Substitutions in a minibinder designed against RimM

The target was the bacterial ribosome maturation factor RimM.

Target sequence: MTSIKVDTSNHVELGILVKPHGLKGEIKLKLHSPQSDLIFKINEVFVSNLILKIDYCKKVSSGILLKFSSKNNRNAIEGLIGEKIYVDKNVIPEAPYGENYYFELIGSKVVYNNAEIGTLIEIVETKANNIYVIKELDGKEILIPKTKSFIKKFNKDKKILEVILPEVI

Starting binder sequence: MKKIDYKLEFVRTKRYSIGQAYHIVDGITSLAVYGPLDKEGFLKLNADPKFSKDVLKQLKEKVIELIKKNQ

The predicted pose of the binder on its target:
């Protein structure tokens, strides 16, 4: 019998399995991007070198509950607590029209006036509009509101985000 | 200079605290983000061009107070 080691180089980290829920194998998931619905669109994930099929995933008042088909009691998921959960990039469905997943955006080269100015390192969710955090080449950070005034174009294939930088006041 | 009524929001991330001022007209949001506050003031201020410099300066003290109150 041969153990298969999973290569995670093409995987997207979705979040962390934080604690058991009940006695029937449900486990609470803390997503890195709480507004993302990607976890509801996939049926297979990677945890601790295991490939696990999702039986169901549901949103409850306390967060996200995940149930794996092969994990039917609390003891079966005990070893998964604190572990990160990943999905293969190749099985991720295309984002809805005009939208992009955070993992598509994070790590993008940021361009202003045809010149690279830095990298998109974080997206901050807010009540109004999300904020893109850009790390400049010198290590300083710029916070740009996600509005049409500042975010001009995203080339998904080249992973290039075109922006307009505001003047300093 | 007329006083403009904007909504203010405190936002805490893993790495820092920021403030923002915004209003929504016909489903369109105009947003000003006041970057992390340090000893000398905000590190960055990035605002929708629709904001006048005078408005941004008037909001600055209110946003600083908001951040300090919530830290």
């Amino acid at each position: 019998m041969t153990s298969i080691k999973v290569d995670t180089s093409n995987h997207v980290e979705l979040g962390i399995l934080v604690k058991p829920h009940g006695l029937k194998g449900e486990i609470k998931l803390k997503l890195h991007s709480p507004q993302s619905d990607l976890i509801f669109k996939i049926n297979e994930v990677f945890v601790s070198n295991l490939i696990l099929k999702i039986d169901y995933c549901k949103k409850v008042s306390s967060g996200i509950l995940l149930k794996f088909s092969s994990k039917n009691n609390r003891n079966a998921i005990e070893g998964l607590i604190g572990e990160k959960i990943y999905v293969d990039k190749n099985v991720i469905p295309e984002a809805p029209y005009g939208e992009n997943y955070y993992f598509e955006l994070i790590g993008s080269k940021v361009v202003y006036n045809n010149a690279e100015i830095g990298t998109l390192i974080e997206i901050v969710e807010t009540k109004a509009n999300n904020i893109y955090v850009i790390k400049e080449l010198d290590g300083k950070e710029i916070l740009i509101p996600k509005t049409k005034s500042f975010i001009k174009k995203f080339n998904k294939d080249k992973k290039i985000l075109e922006v307009i930088l505001p003047e300093v006041i | 200079m007329k006083k403009i009524d904007y909504k203010l929001e405190f936002v805490r991330t893993k790495r820092y605290s920021i403030g923002q001022a915004y209003h929504i007209v016909d489903g369109i949001t105009s947003l000003a983000v006041y970057g992390p506050l340090d000893k000398e003031g905000f590190l960055k201020l990035n605002a929708d061009p629709k904001f006048s410099k005078d408005v941004l300066k008037q909001l600055k003290e209110k946003v600083i107070e908001l951040i300090k109150k919530n830290q």

All structures and outcomes here came from computational prediction, and none was measured in an assay.

The first mutant carried Lys44Asn and Asn46Leu, and its predicted engagement with the target faded relative to the starting binder. Both substitutions lay in binder strand 4, one removing a positive charge and the other replacing an amide with a hydrocarbon. Neither binder could be placed reliably on RimM, so contacts offered no explanation. The starting binder remained the parent sequence, the one from which each mutant was made and against which it was judged.

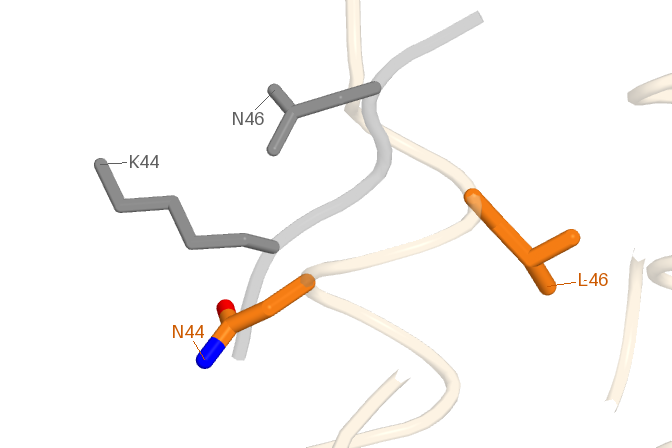
Lys44Asn and Asn46Leu, with the old binder overlaid on the new pose, old side chains gray and new ones orange; target residues, blue elsewhere, are too distant to appear. These views use one predicted model apiece and draw its polar contacts as dashes; the text counts only contacts that most of the models share.

For binding to the target, Thr29Ser was predicted to be beneficial. It removed a methyl group from binder strand 3, and the binder now adopted a credible pose in which Ser29 only grazed target Asn129. So light a contact did not explain the gain. This mutant became the parent sequence.

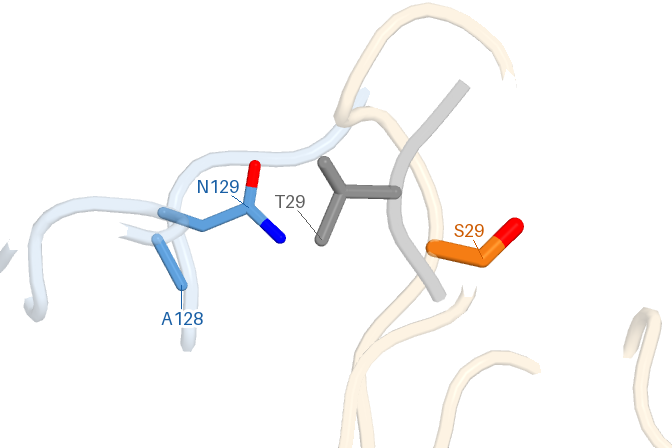
Thr29Ser with target Ala128 and Asn129.

Applied to the parent sequence, Leu56Lys was modelled as binding-neutral. Leu56, in the binder's helix, had rested against target Ile169, whereas the lysine found no lasting partner. Elsewhere, binder Ile18 reached target Ile131 and binder Asn46 reached target Phe150, possibly offsetting the loss. The parent sequence was unchanged.

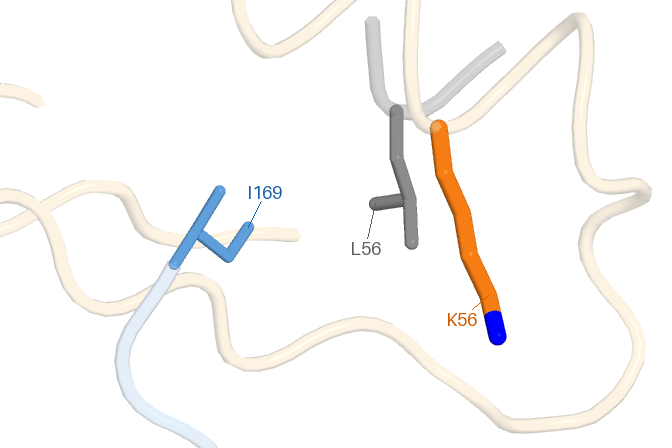
Leu56Lys with target Ile169.

The Gln20Phe mutant was predicted to bind far worse. Gln20, in binder strand 2, had hydrogen-bonded to target Thr126 and the Asn129 backbone while touching Ile131. With phenylalanine, the complex lost its defined arrangement. The rigid ring could form neither hydrogen bond and may have been too bulky for the site.

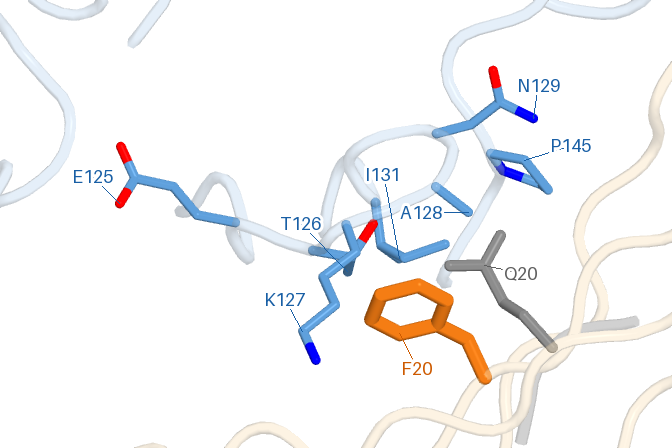
Gln20Phe overlaid on the parent pose, with target residues including Thr126, Asn129 and Ile131.

The Gly27Lys mutant's computed engagement with RimM fell sharply, and its placement became uncertain. Gly27 lay in a binder loop and had no persistent target contact, so no lost interaction accounted for this. Glycine allows backbone angles that strain other residues, and the loop may have needed that freedom.

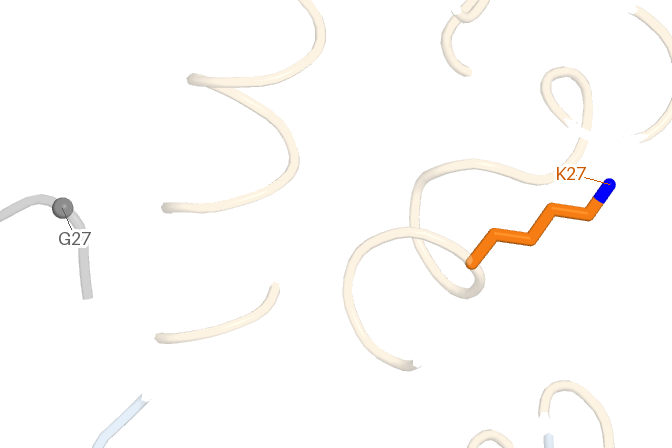
Gly27Lys overlaid on the parent pose, with no target residue near enough to draw.

Together, Ile18Ser and Leu45Ile were strongly detrimental to predicted binding, leaving no dependable pose. Ile18 in binder strand 2 had lain against target Val124 and Leu143, and Leu45 in binder strand 4 against target Ile169. Serine offered much less nonpolar surface, while isoleucine moved a branch closer to the backbone. Either could have spoiled the fit.

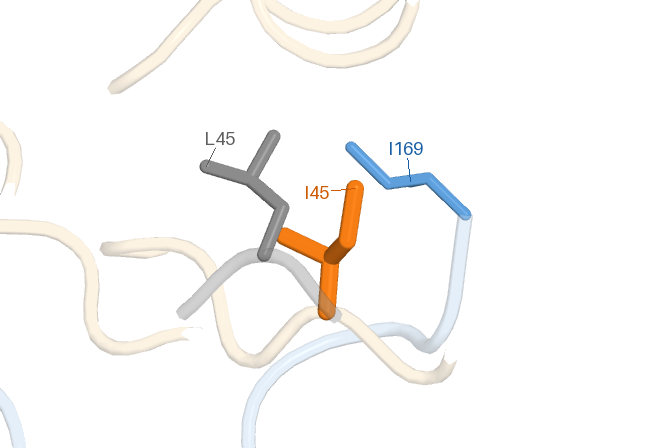
Leu45Ile with target Ile169.

Applied to the same parent sequence, Ile18Tyr and Leu45Asp heavily disfavored modelled binding. The binder again had no reliable position. Tyrosine may have crowded target Val124 and Leu143, and aspartate would have put a charge beside the nonpolar target Ile169, but the two effects could not be separated.

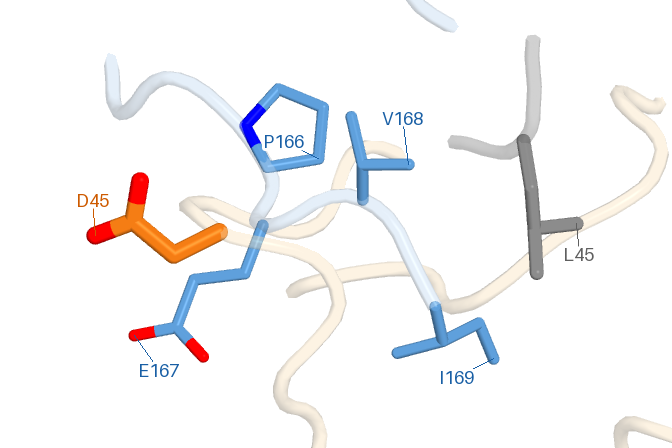
Leu45Asp overlaid on the parent pose, with target Pro166, Glu167, Val168 and Ile169.

With Asp26Lys and Asn46Tyr, the design was expected to bind much worse, and its pose was unresolved. Asp26 had occupied a binder loop without a regular target partner, while Asn46 in strand 4 had hydrogen-bonded to the backbone of target Leu143 and touched Pro166. A large ring there may have been hard to accommodate, though the charge reversal in the loop could also have contributed.

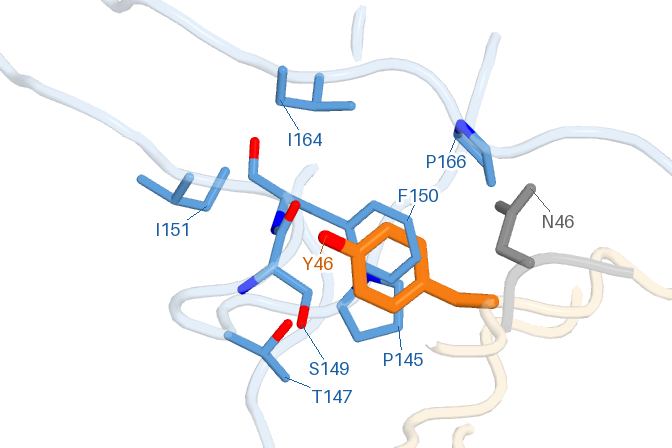
Asn46Tyr overlaid on the parent pose, with target residues including Pro145, Phe150 and Pro166.

The mutant combining Gln20Leu and Leu56Lys showed stronger predicted engagement with the target. Binder Leu20 gave up glutamine's hydrogen bonds and lay against target Thr126 and Ile131, whose methyl groups suit an aliphatic neighbor. Binder Lys56 kept the contact with target Ile169 and added a salt bridge to Glu167. Binder Leu31 and Tyr34 also met target Pro145, and binder Pro36 met target Leu143, while binder Glu9 and Asn46 lost hydrogen bonds to the target backbone at Ala128 and Leu143, respectively.

Since Leu56Lys alone had been neutral, the gain probably depended on Leu20, by itself or in concert with the lysine. Both substitutions joined Thr29Ser in the parent sequence.

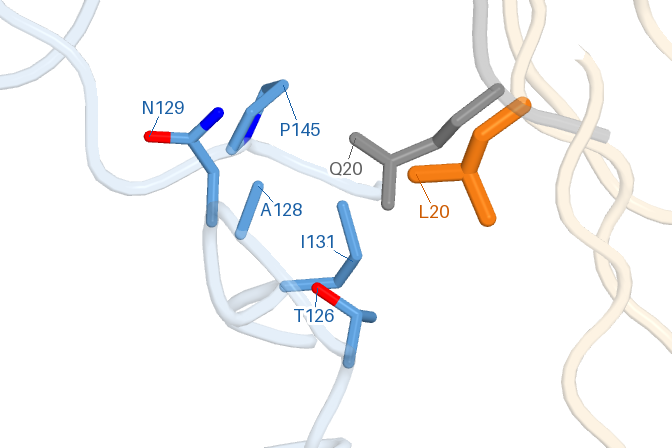
Gln20Leu with target residues including Thr126, Asn129 and Ile131.

For computed binding, Arg15Lys was highly detrimental. From a binder loop, Arg15 had formed salt bridges with target Glu122 and Glu141. Lysine preserved the charge, yet no trustworthy pose remained. Arginine's longer reach and broad guanidinium group probably spanned the two carboxylates in a way that a single amine could not.

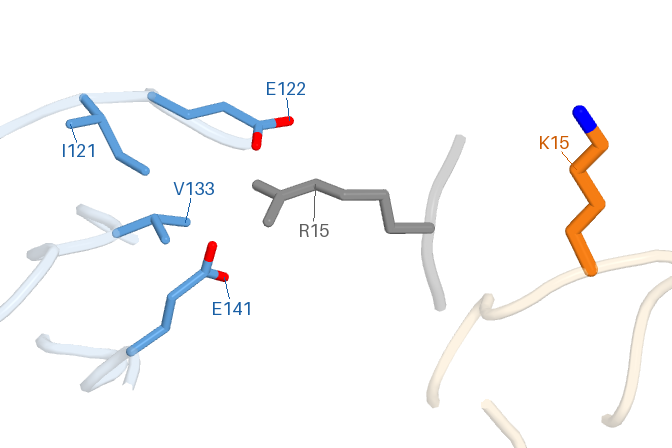
Arg15Lys overlaid on the parent pose, with target Ile121, Glu122, Val133 and Glu141.

Introduced into the parent sequence, Ile18Val and Asp48Tyr strongly disfavored predicted binding. The shorter binder Val18 lost isoleucine's hold on target Val124 and Leu143. Binder Tyr48, in a loop, lay against target Ser149 and Phe150 but lacked aspartate's hydrogen bond to Ser149. Target Leu143 also lost its backbone hydrogen bond with binder Tyr34 and its contact with binder Pro36. New interactions from binder Tyr22 to target Thr126, Asn129 and Ile131 apparently did not compensate. Neither substitution could be blamed alone.

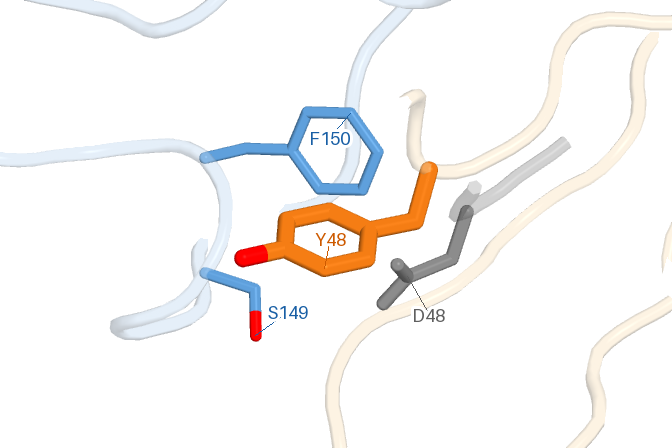
Asp48Tyr with target Ser149 and Phe150.

The Glu9Leu mutant was modelled to bind far worse and could not be positioned with certainty. Glu9, in binder strand 1, had lain alongside target Lys127 and hydrogen-bonded to its backbone. Leucine had no polar side-chain group, which probably made it a poor match for this target loop.

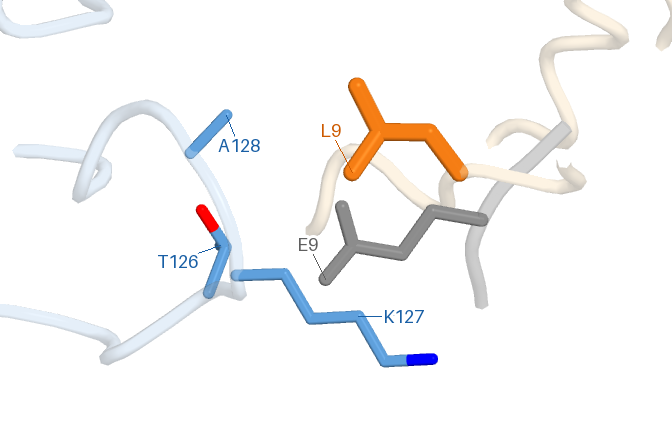
Glu9Leu overlaid on the parent pose, with target Thr126, Lys127 and Ala128.

With Lys14Glu and Arg15Lys, predicted engagement faded steeply and the complex was poorly defined. Lys14, in the binder loop that held Arg15, had made no consistent target contact. Arg15Lys alone had already caused a large drop, presumably by disturbing the bridges to target Glu122 and Glu141. The neighboring charge reversal did not rescue it, and its own effect remained unknown.

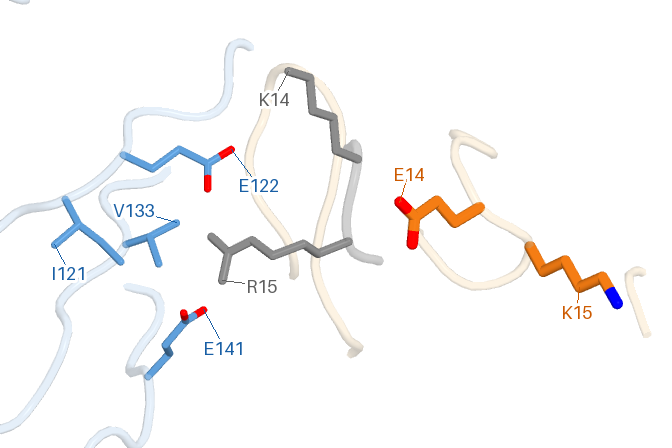
Lys14Glu and Arg15Lys overlaid on the parent pose, with target residues including Glu122 and Glu141.

Thr13Trp was severely detrimental to modelled binding. Thr13, in the same binder loop, had fitted against target Val124, whereas the mutant had no convincing pose. The indole was probably too large for a space suited to threonine.

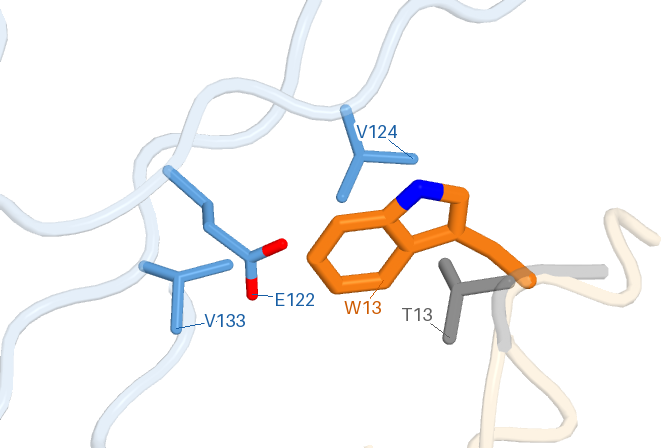
Thr13Trp with target Glu122, Val124 and Val133.

Applied to the parent sequence, Tyr34Val greatly disfavored computed binding and left the binder's placement in doubt. Tyr34, in binder strand 3, had hydrogen-bonded to the backbone of target Leu143 and pressed against Leu143, Pro145 and Phe150. Valine had neither the hydroxyl nor the broad ring, so it probably could fill neither role.

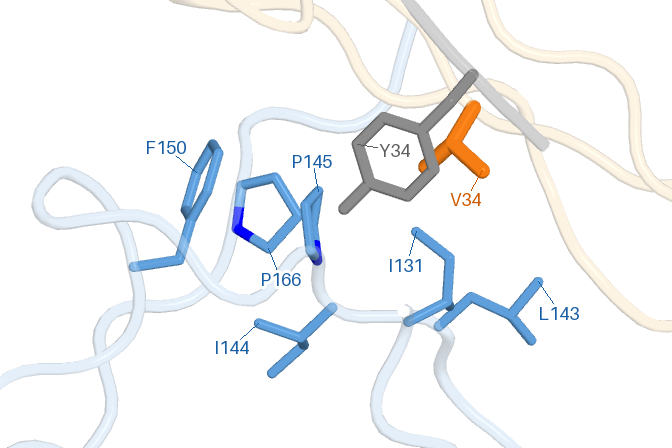
Tyr34Val with target residues including Leu143, Pro145 and Phe150.

The Pro36Val mutant was predicted to bind better. Both residues touched target Leu143 from binder strand 3. Binder Ile18 shifted from target Val124 to Ile131, binder Tyr22 gained a hydrogen bond to target Asn129, and binder Leu31 reached target Thr147. Valine favors strands and has the backbone NH that proline lacks, so it may have made the sheet more regular while preserving the nonpolar contact. The substitution was carried into the parent sequence.

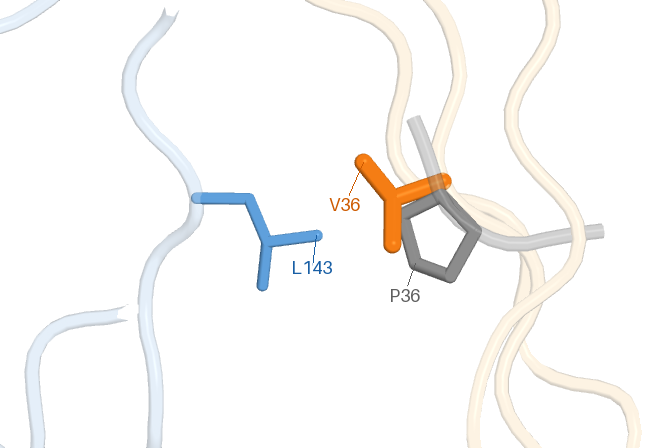
Pro36Val with target Leu143.

For the mutant carrying Tyr16Trp and Ala47Ile, expected engagement with RimM weakened. In the binder loop, Trp16 touched target Val133, Glu141 and Leu143 but lost tyrosine's hydrogen bond to Glu141. In binder strand 4, Ile47 kept the backbone pairing with target Glu167 and the contact with Ile169, and also leaned on Glu167. Binder Glu9 reached target Thr126, but binder Leu20, Val33 and Pro49 parted from target Ile131, Ile169 and Glu167, respectively. One or both larger side chains may have gained local contact at the expense of the wider fit.

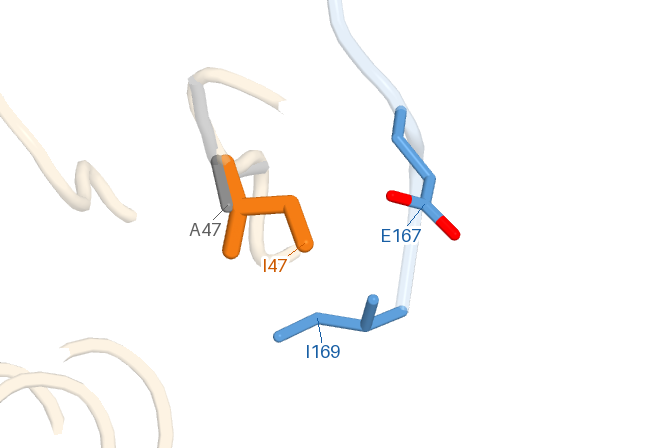
Ala47Ile with target Glu167 and Ile169.

For binding to the target, Glu9Gln with Leu20Met was predicted to be neutral. Binder Gln9 retained the hydrogen bond to the backbone of target Lys127, though it no longer nestled against that residue. Binder Met20 touched target Ile131 as leucine had, and binder Tyr22 added contact with target Asn129. Unless opposing effects cancelled, position 9 seemed to need polarity more than charge, and position 20 tolerated another flexible nonpolar chain. Neither substitution was kept.

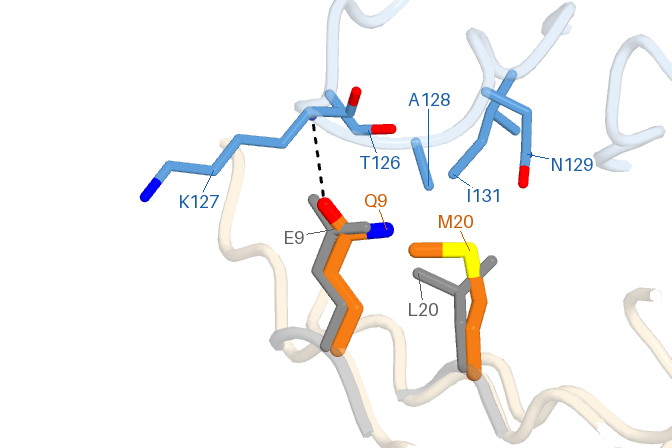
Glu9Gln and Leu20Met with target residues including Lys127, Asn129 and Ile131.

The best design overall carried Gln20Leu, Thr29Ser, Pro36Val and Leu56Lys. It had a confidently modelled interface and was predicted to bind far better than the starting binder.

Final binder sequence: MKKIDYKLEFVRTKRYSIGLAYHIVDGISSLAVYGVLDKEGFLKLNADPKFSKDVKKQLKEKVIELIKKNQ

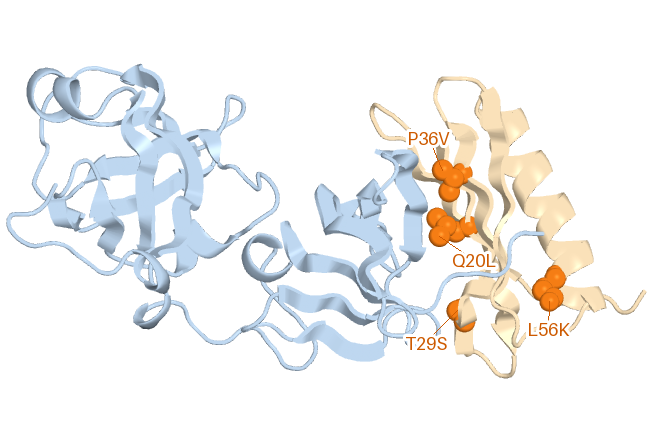
The final complex, with the target pale blue, the binder pale orange and side chains that differ from the start as orange spheres.

The predictions favored a binder sheet that covered the target's nonpolar Ile131, Leu143 and Pro145 with closely fitting side chains: isoleucine at 18, leucine or methionine at 20, valine rather than proline at 36, and tyrosine at 34, which also hydrogen-bonded to the target backbone. Binder Leu45 and Ala47 paired backbone to backbone with target Ile169 and Glu167. Serine was preferred to threonine at binder position 29, for reasons the contacts did not reveal.

Around this core, the predictions favored specific polar partners, most clearly binder Arg15 for target Glu122 and Glu141, and glutamate or glutamine at binder position 9 for the target Lys127 backbone. The best design also linked binder Tyr16, Asp48 and Lys56 to target Glu141, Ser149 and Glu167, respectively, although none of those links was shown to help by itself. The predictions argued against large aromatics at binder positions 13 and 20, lysine at 15 or 27, leucine at 9 and valine at 34. Replacements at binder positions 16, 18 and 45 through 48 also fared poorly, but only paired substitutions supported that caution.